Client: The target is the intron-encoded DNA endonuclease ai2b from Dictyostelium discoideum: MRIQIEKDQLGWVAGLLDSCGNIMFSKTHVSGNIEIKLKLTDYECLENMKTKYGGAVKVSRTGTRYRLNHSEGLKKLLEDINGQIRIPVRVKKVKEVCEKNNIEIKYPDKELSLDTAWLSGFFDGVGSIVINQTTLENKKQLVLTFNQKNNQILIKIQRIVGGNFYINTNTQSGKYKYALYFTSKEEILQLYEYFKKYPSRAYKNKRIGLIPQYYELQTLMTSIHDNQLQETLWKKFMIQWDYKEIDEIQSGEILKQKGVIR

The starting antibody Fv is: VH: QVQLQQWGAGLLKPSETLSLTCAVYGGSFSGYYWSWIRQPPGKGLEWIGDIYHSGSDYYNPSLKSRVTISVDTSKNQFSLKLNSVTAADTAVYYCAREVDEYSGSDTFAFDIWGQGSLVTVSS VL: DIQMTQSPTSLSASVGDRVTITCRASMSISSFLTWYQQKPEKAPKSLIYWASSLQSGVPSRFSGSGSGTDFTLTISSLQPEDFATYYCQQYESYPYTFGQGTRLEIK

Predicted complex (target, then binder):
């Protein structure tokens, strides 16, 4: 029970690595090197990885980077994620690094489970949650999205939680080609319940926490006929939703704490 | 050596329910997706849907309203029901195993197939 | 749904010939494509997965290439047992879809 619960929570590291991890080999680190890049405001979850596995976290105005090339920490991380990596290119790299570290590779069950933090870690790497203004009805629309360059993992996610695919036919450099998106209240609330059990460890968790309030406000709007009152209530909600000023203050404090700025 | 054996109805009248069963011998039932695929006479292949040993199923949208796939893990069997058949449902129906290997390649295939069951829906 | 279109629909060839069959996807499927061989009144048999990887037990005269939308299956020197119908199948997204088939006949 306790070992399985701990392993389920460690799924977050596997999901993050699957989504945006880079596994490399070099002449000086023949046993492997792991790198994860996130937004500057997401530095705390990478510092927690540093505390657990060792390695280094570097912050700058453009982001934060975790790098692990320490042999002992690498083996511990590999053991913690073993049997949980799902994306084929990452599986191939993890297999190779496990072989070089004398670890027998294990593979996950083919069906994705909502009883692990894997999906939460994957979301923190490539997910987004936004509110769009729809052009058809001038209504606000909550959209939760998983992005990927290849569609394979998205069909496994769709199998368990639903959603609709978007395929970007304009495949310009640097853009994700595929997205699994959610606009249905029922589907988004199902994901909200999942995130209550396995929280996002990224700054986007603040928006996830506002999902119930969004729907409560949307329902309230059906009974309000005063346009000025509607705008006032949305404006109050959007201040909480759009955390840009808080993000900038926290980024400055991080940069100051890390000695990047005075 | 894994083998799939299938059986079920061969001749149906319009509006009846097609029912087929596939049994898995000589290998693991758990850990694989199990598919139904059909082929109208002289035509190509159409994926109907699949199921996992957990009971998790997924269907081709073209058939979703009429199709049910089920598992019986105690017998290592899975089954197909297709409601309200018409002449357009006349086909050879196959069960198949999906293989999705994690050995570092992006592998997928229907690697093991049942012998096929011809289902004819009278006009 | 991703449509898979094969060309040619049929062709005639002699033993020893080099044969190329093409498959085009209606949108990019990266390399998520499997080729099958089907003989009359038999179930299909997988030949090549991931566009170019040879399935175990399949003769080396079979090869596949391509990525994105355009794929080819090549048989370098036809043998009598190679006369069959060939299908491509994408596994990029649900529903899995097959090409309409290419029937390879003896000349």

Where do they meet?

Consultant: Every structure and outcome here comes from a prediction model, not from measurement, and real binding may differ. Numbering runs sequentially along each chain; binder residues carry VH or VL, and the rest are the target's.

VH Y33 and VH Y52 lie against the loop from D109 to E111, while VH D50 and VH D100 form salt bridges with R159 and K156 on a helix. CDR-H3 reaches the patch around P88, V91 and P108, and VL covers N150 to Q152 and the strand bearing K177 and Y178.

Client: What happens with VH Y52R and VL F32H?

Consultant: This variant ranks far worse. It gives up one aromatic ring against D109, K110 and E111 and another against N150 and Q152. No reliable binding arrangement emerges, and either replacement could be responsible.

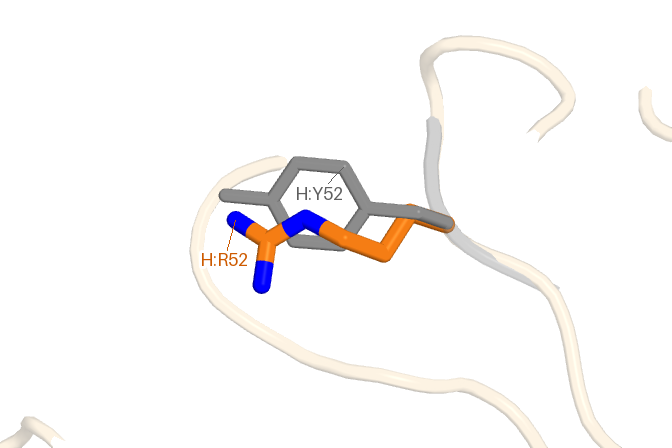
VH Y52R, with the old binder overlaid on the new pose, has the old side chain in gray and the new in orange; target residues, blue in close-ups, are too distant to appear. These views use one predicted model apiece and draw its polar contacts as dashes; some don't hold up in repeat predictions, and the text doesn't count them.

Client: And VH S56M with VL Y96I?

Consultant: The pair is predicted to be very harmful. VH S56 hydrogen-bonds to E111, which methionine's side chain is ill suited to do, whereas VL Y96 only grazes I155. That suggests the serine is the greater loss, but the new complex is too uncertain to tell.

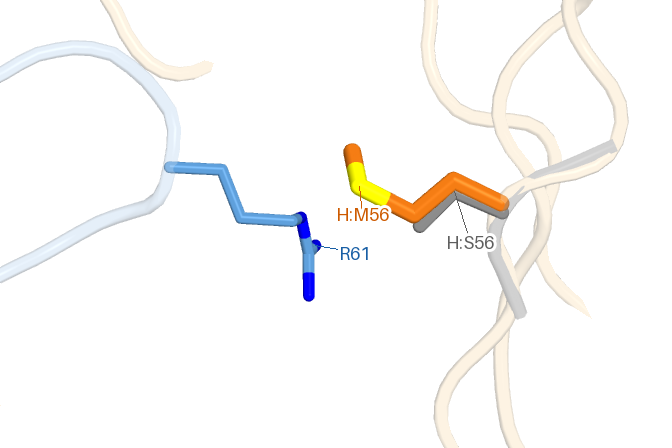
VH S56M is shown with target R61, the old binder overlaid on the new pose.

Client: What about VH E101I with VL F32Y?

Consultant: It ranks better and becomes the incumbent. In CDR-H3, VH E101 has no lasting partner, while isoleucine rests on P88, plausibly a good match for proline's nonpolar ring. VL Y32 keeps phenylalanine's contacts with N150 and Q152. The contacts point toward isoleucine, though the two effects are not separated.

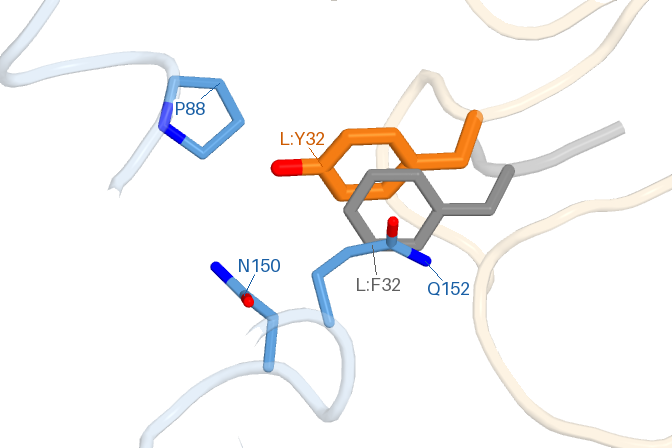
VL F32Y is shown with target P88, N150 and Q152.

Client: From there, VH I101W and VH Y102Q?

Consultant: They rank about level, so the incumbent stays. Tryptophan loses the P88 contact, and glutamine lies against V91 and Y107 where tyrosine meets R86 and K110. New hydrogen bonds from VH S103 to R86 and from the VH D100 backbone to K110 may offset the losses.

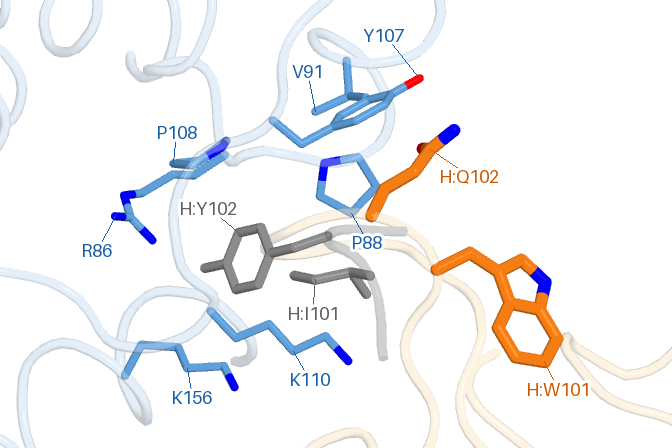
VH Y102Q and VH I101W appear with target R86, P88, V91, Y107 and K110.

Client: How do VH Y102D and VH G104F fare?

Consultant: The variant is predicted to bind much more weakly, with no dependable placement. Aspartate puts a charge where a ring rests on R86 and K110. The glycine has no stable contact, but phenylalanine there could restrict the loop's shape. Both explanations are conjecture.

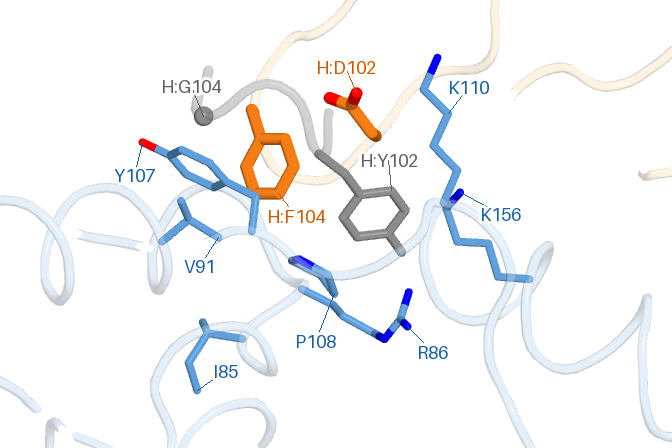
VH Y102D and VH G104F appear with target R86, V91, Y107, P108 and K110.

Client: And VH Y33W alone?

Consultant: It ranks far worse, and here a single replacement is responsible. This CDR-H1 tyrosine fits against K110 and R159. Tryptophan may be too bulky, or the hydroxyl may matter; the predicted complex is too unsettled to say which.

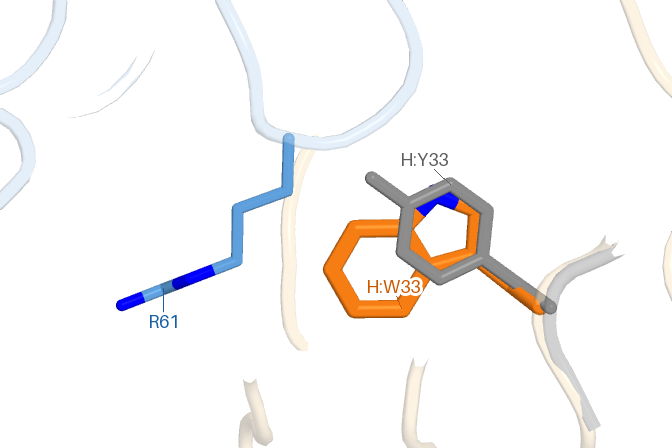
VH Y33W is shown with target R61, the old binder overlaid on the new pose.

Client: What of VH Y52N with VH I101E?

Consultant: Together they are predicted to be very harmful, leaving no trustworthy pose. The ring against D109 to E111 goes, as does the nonpolar side chain on P88. The starting design docks with VH E101, so I suspect the asparagine or the combination.

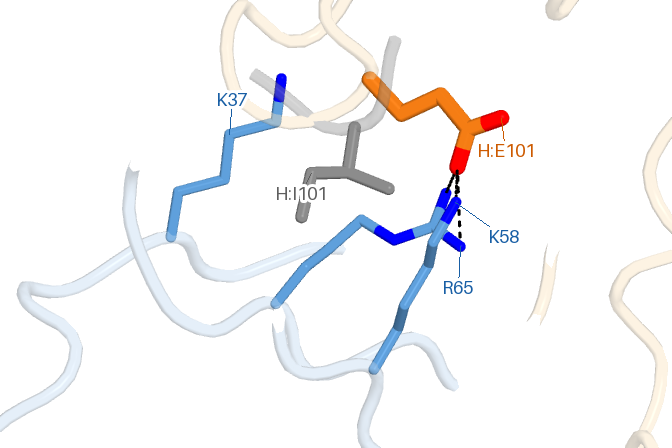
VH I101E is shown with target K37, K58 and R65, the old binder overlaid on the new pose.

Client: What about VH D57T with VH Y102L?

Consultant: This variant is predicted to bind far better and is the new incumbent. Leucine lies against P108 and K110 instead of R86 and K110, and neighboring VH I101 gains V91, so a compact nonpolar side chain may seat the loop better. VH position 57 only brushes R159 either way. Nearby, VH Y33 gains a hydrogen bond to R159, VH S56 loses one, and VH Y58 moves from R159 to I155. Credit belongs to the pair.

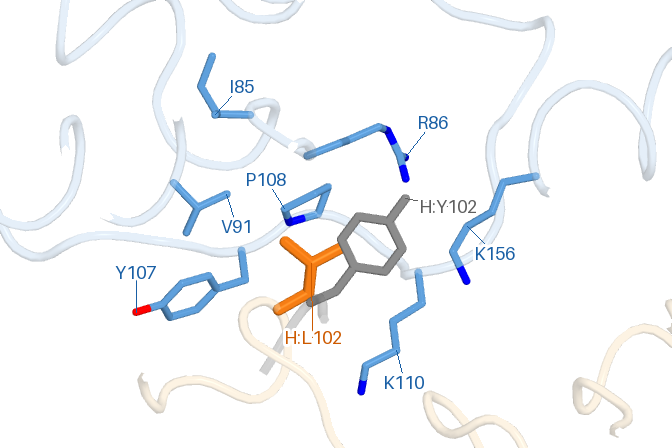
VH Y102L is shown with target R86, V91, Y107, P108 and K110.

Client: And VH Y52E with VL E92S?

Consultant: The pair is predicted to be harmless but no improvement, so the incumbent holds. The pose shifts: glutamate sits near the like-charged E111 but forms a salt bridge with R159, which VH D50 loses. VL S92 trades packing against N150 for a backbone hydrogen bond. Apparently the VH Y52 ring can go when other contacts compensate.

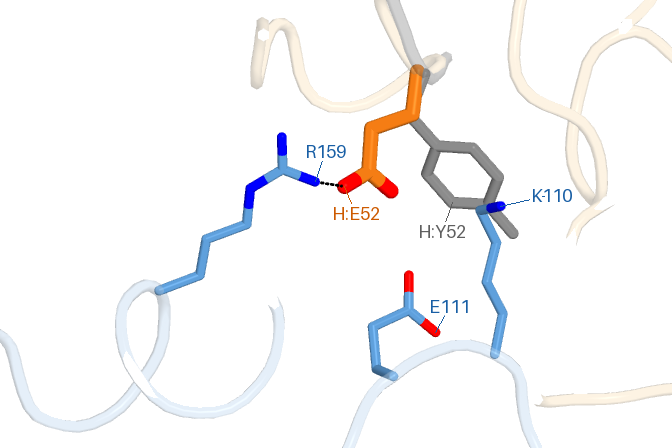
VH Y52E is shown with target K110, E111 and R159, the old binder overlaid on the new pose.

Client: What does VH I101Y do by itself?

Consultant: It ranks about the same, and isoleucine stays. Tyrosine still covers P88 and V91, and exchanges K92 for R86, hydrogen-bonding to its backbone. Elsewhere a salt bridge to K156 appears and one to K95 disappears. The position seems to accept different shapes that cover this patch.

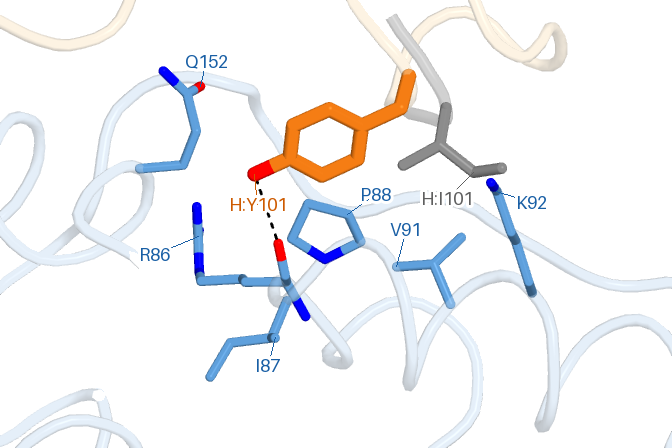
VH I101Y is shown with target R86, P88, V91 and K92.

Client: How about VH Y58V with VL S28Y?

Consultant: That variant ranks slightly worse and is set aside. Valine touches R159 rather than I155, while VL Y28 leans on K177 and makes a backbone hydrogen bond to Y178. The pose shifts, and VH Y52 and VH D100 stop packing against K110, which may outweigh the gains.

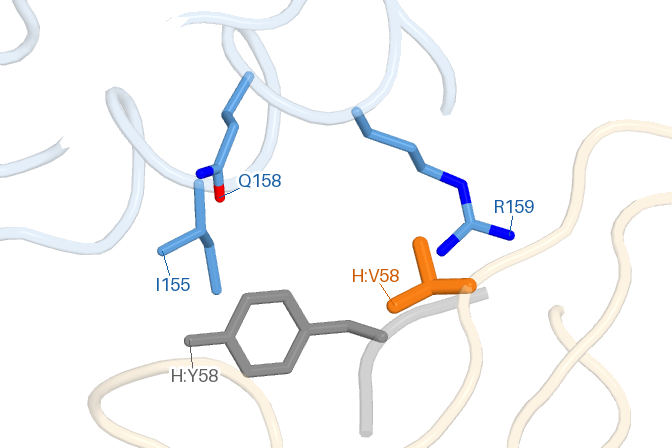
VH Y58V is shown with target I155, Q158 and R159.

Client: And VL M27Q with VL E92D?

Consultant: This one is predicted to bind more tightly and becomes the incumbent. In CDR-L1, methionine hardly reaches Y178, whereas glutamine hydrogen-bonds to both K177 and Y178. In CDR-L3, the shorter aspartate stays against N150 and adds a hydrogen bond to it, plus backbone bonds to N150 and Q152, although VL Y96 loses its bond to Q152. Both replacements seem suited to this polar surface.

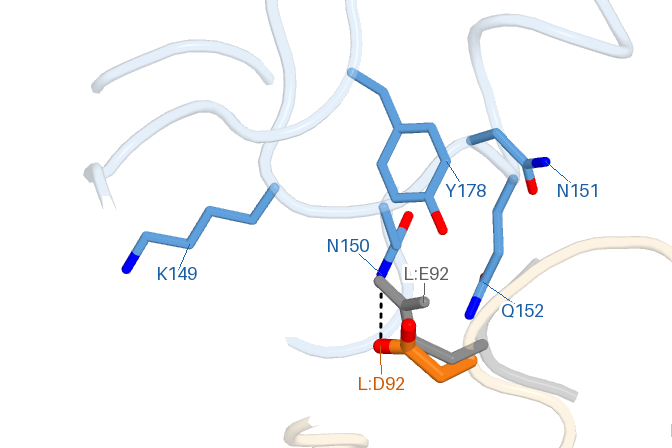
VL E92D is shown with target N150, N151, Q152 and Y178.

Client: What happens with VH D50R and VH D100Q?

Consultant: The variant is predicted to bind worse. The aspartates' salt bridges with R159 and K110 both vanish, and the binder sits differently, with arginine finding no regular partner and glutamine lying against Y107. Losing acids and adding a positive charge probably suits this basic surface poorly.

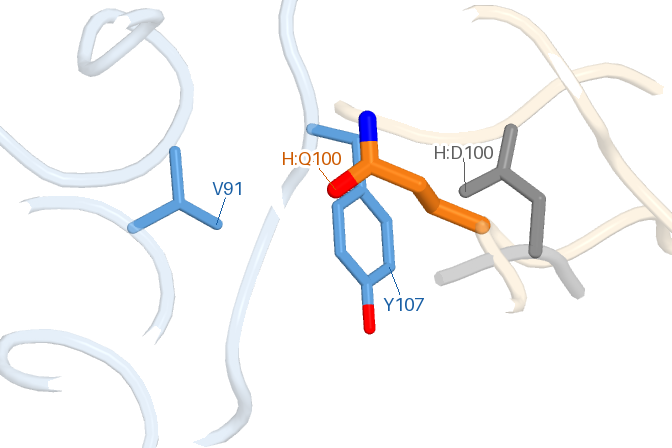
VH D100Q is shown with target V91 and Y107, the old binder overlaid on the new pose.

Client: And VH G104L with VL Y94E?

Consultant: They rank far worse, with no convincing complex. VL Y94 lies across N151, Q152 and I155, and glutamate is probably a poor substitute beside that nonpolar isoleucine. VH G104 merely skims K95 and Y107. Both variants that enlarge it fare badly, but neither changes it alone.

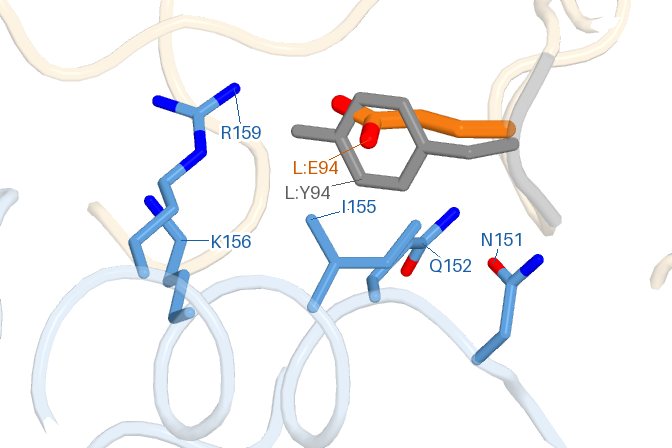
VL Y94E is shown with target N151, Q152, I155, K156 and R159.

Client: Which design ranks best overall?

Consultant: The one carrying VH D57T, VH E101I and VH Y102L with VL M27Q, VL F32Y and VL E92D. It ranks far better than the start, and its interface is predicted with confidence.

Its sequence is: VH: QVQLQQWGAGLLKPSETLSLTCAVYGGSFSGYYWSWIRQPPGKGLEWIGDIYHSGSTYYNPSLKSRVTISVDTSKNQFSLKLNSVTAADTAVYYCAREVDILSGSDTFAFDIWGQGSLVTVSS VL: DIQMTQSPTSLSASVGDRVTITCRASQSISSYLTWYQQKPEKAPKSLIYWASSLQSGVPSRFSGSGSGTDFTLTISSLQPEDFATYYCQQYDSYPYTFGQGTRLEIK

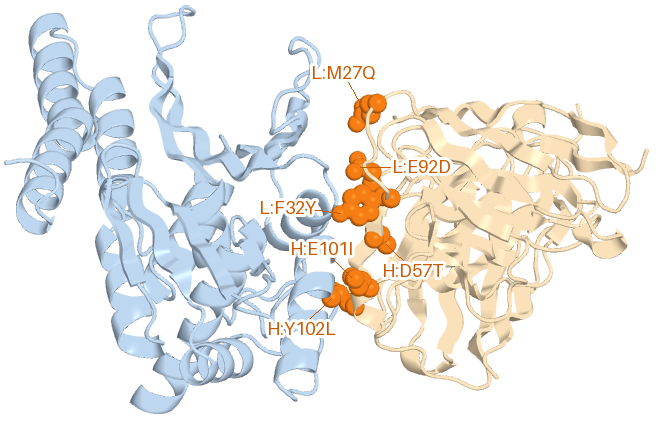
The whole final complex shows the target in pale blue, the binder in pale orange, and side chains that differ from the start as orange spheres.

Client: So what does this target want from a binder?

Consultant: The predictions favor acids at VH 50 and VH 100, facing R159 and K110, and tyrosine at VH 33, touching both. They favor nonpolar side chains at VH 101 and VH 102 over P88, V91 and P108: isoleucine or tyrosine at the first, leucine at the second. On the polar side, they favor hydrogen bonding from VL Q27 to K177 and Y178 and from VL D92 to N150 and Q152, with VL Y94 covering I155.

They argue most directly against tryptophan at VH 33. More tentatively, since those replacements come in pairs, they favor keeping VH Y52 and VH S56, and avoiding aspartate at VH 102, bulk at VH 104, glutamate at VL 94 and loss of the salt-bridging acids.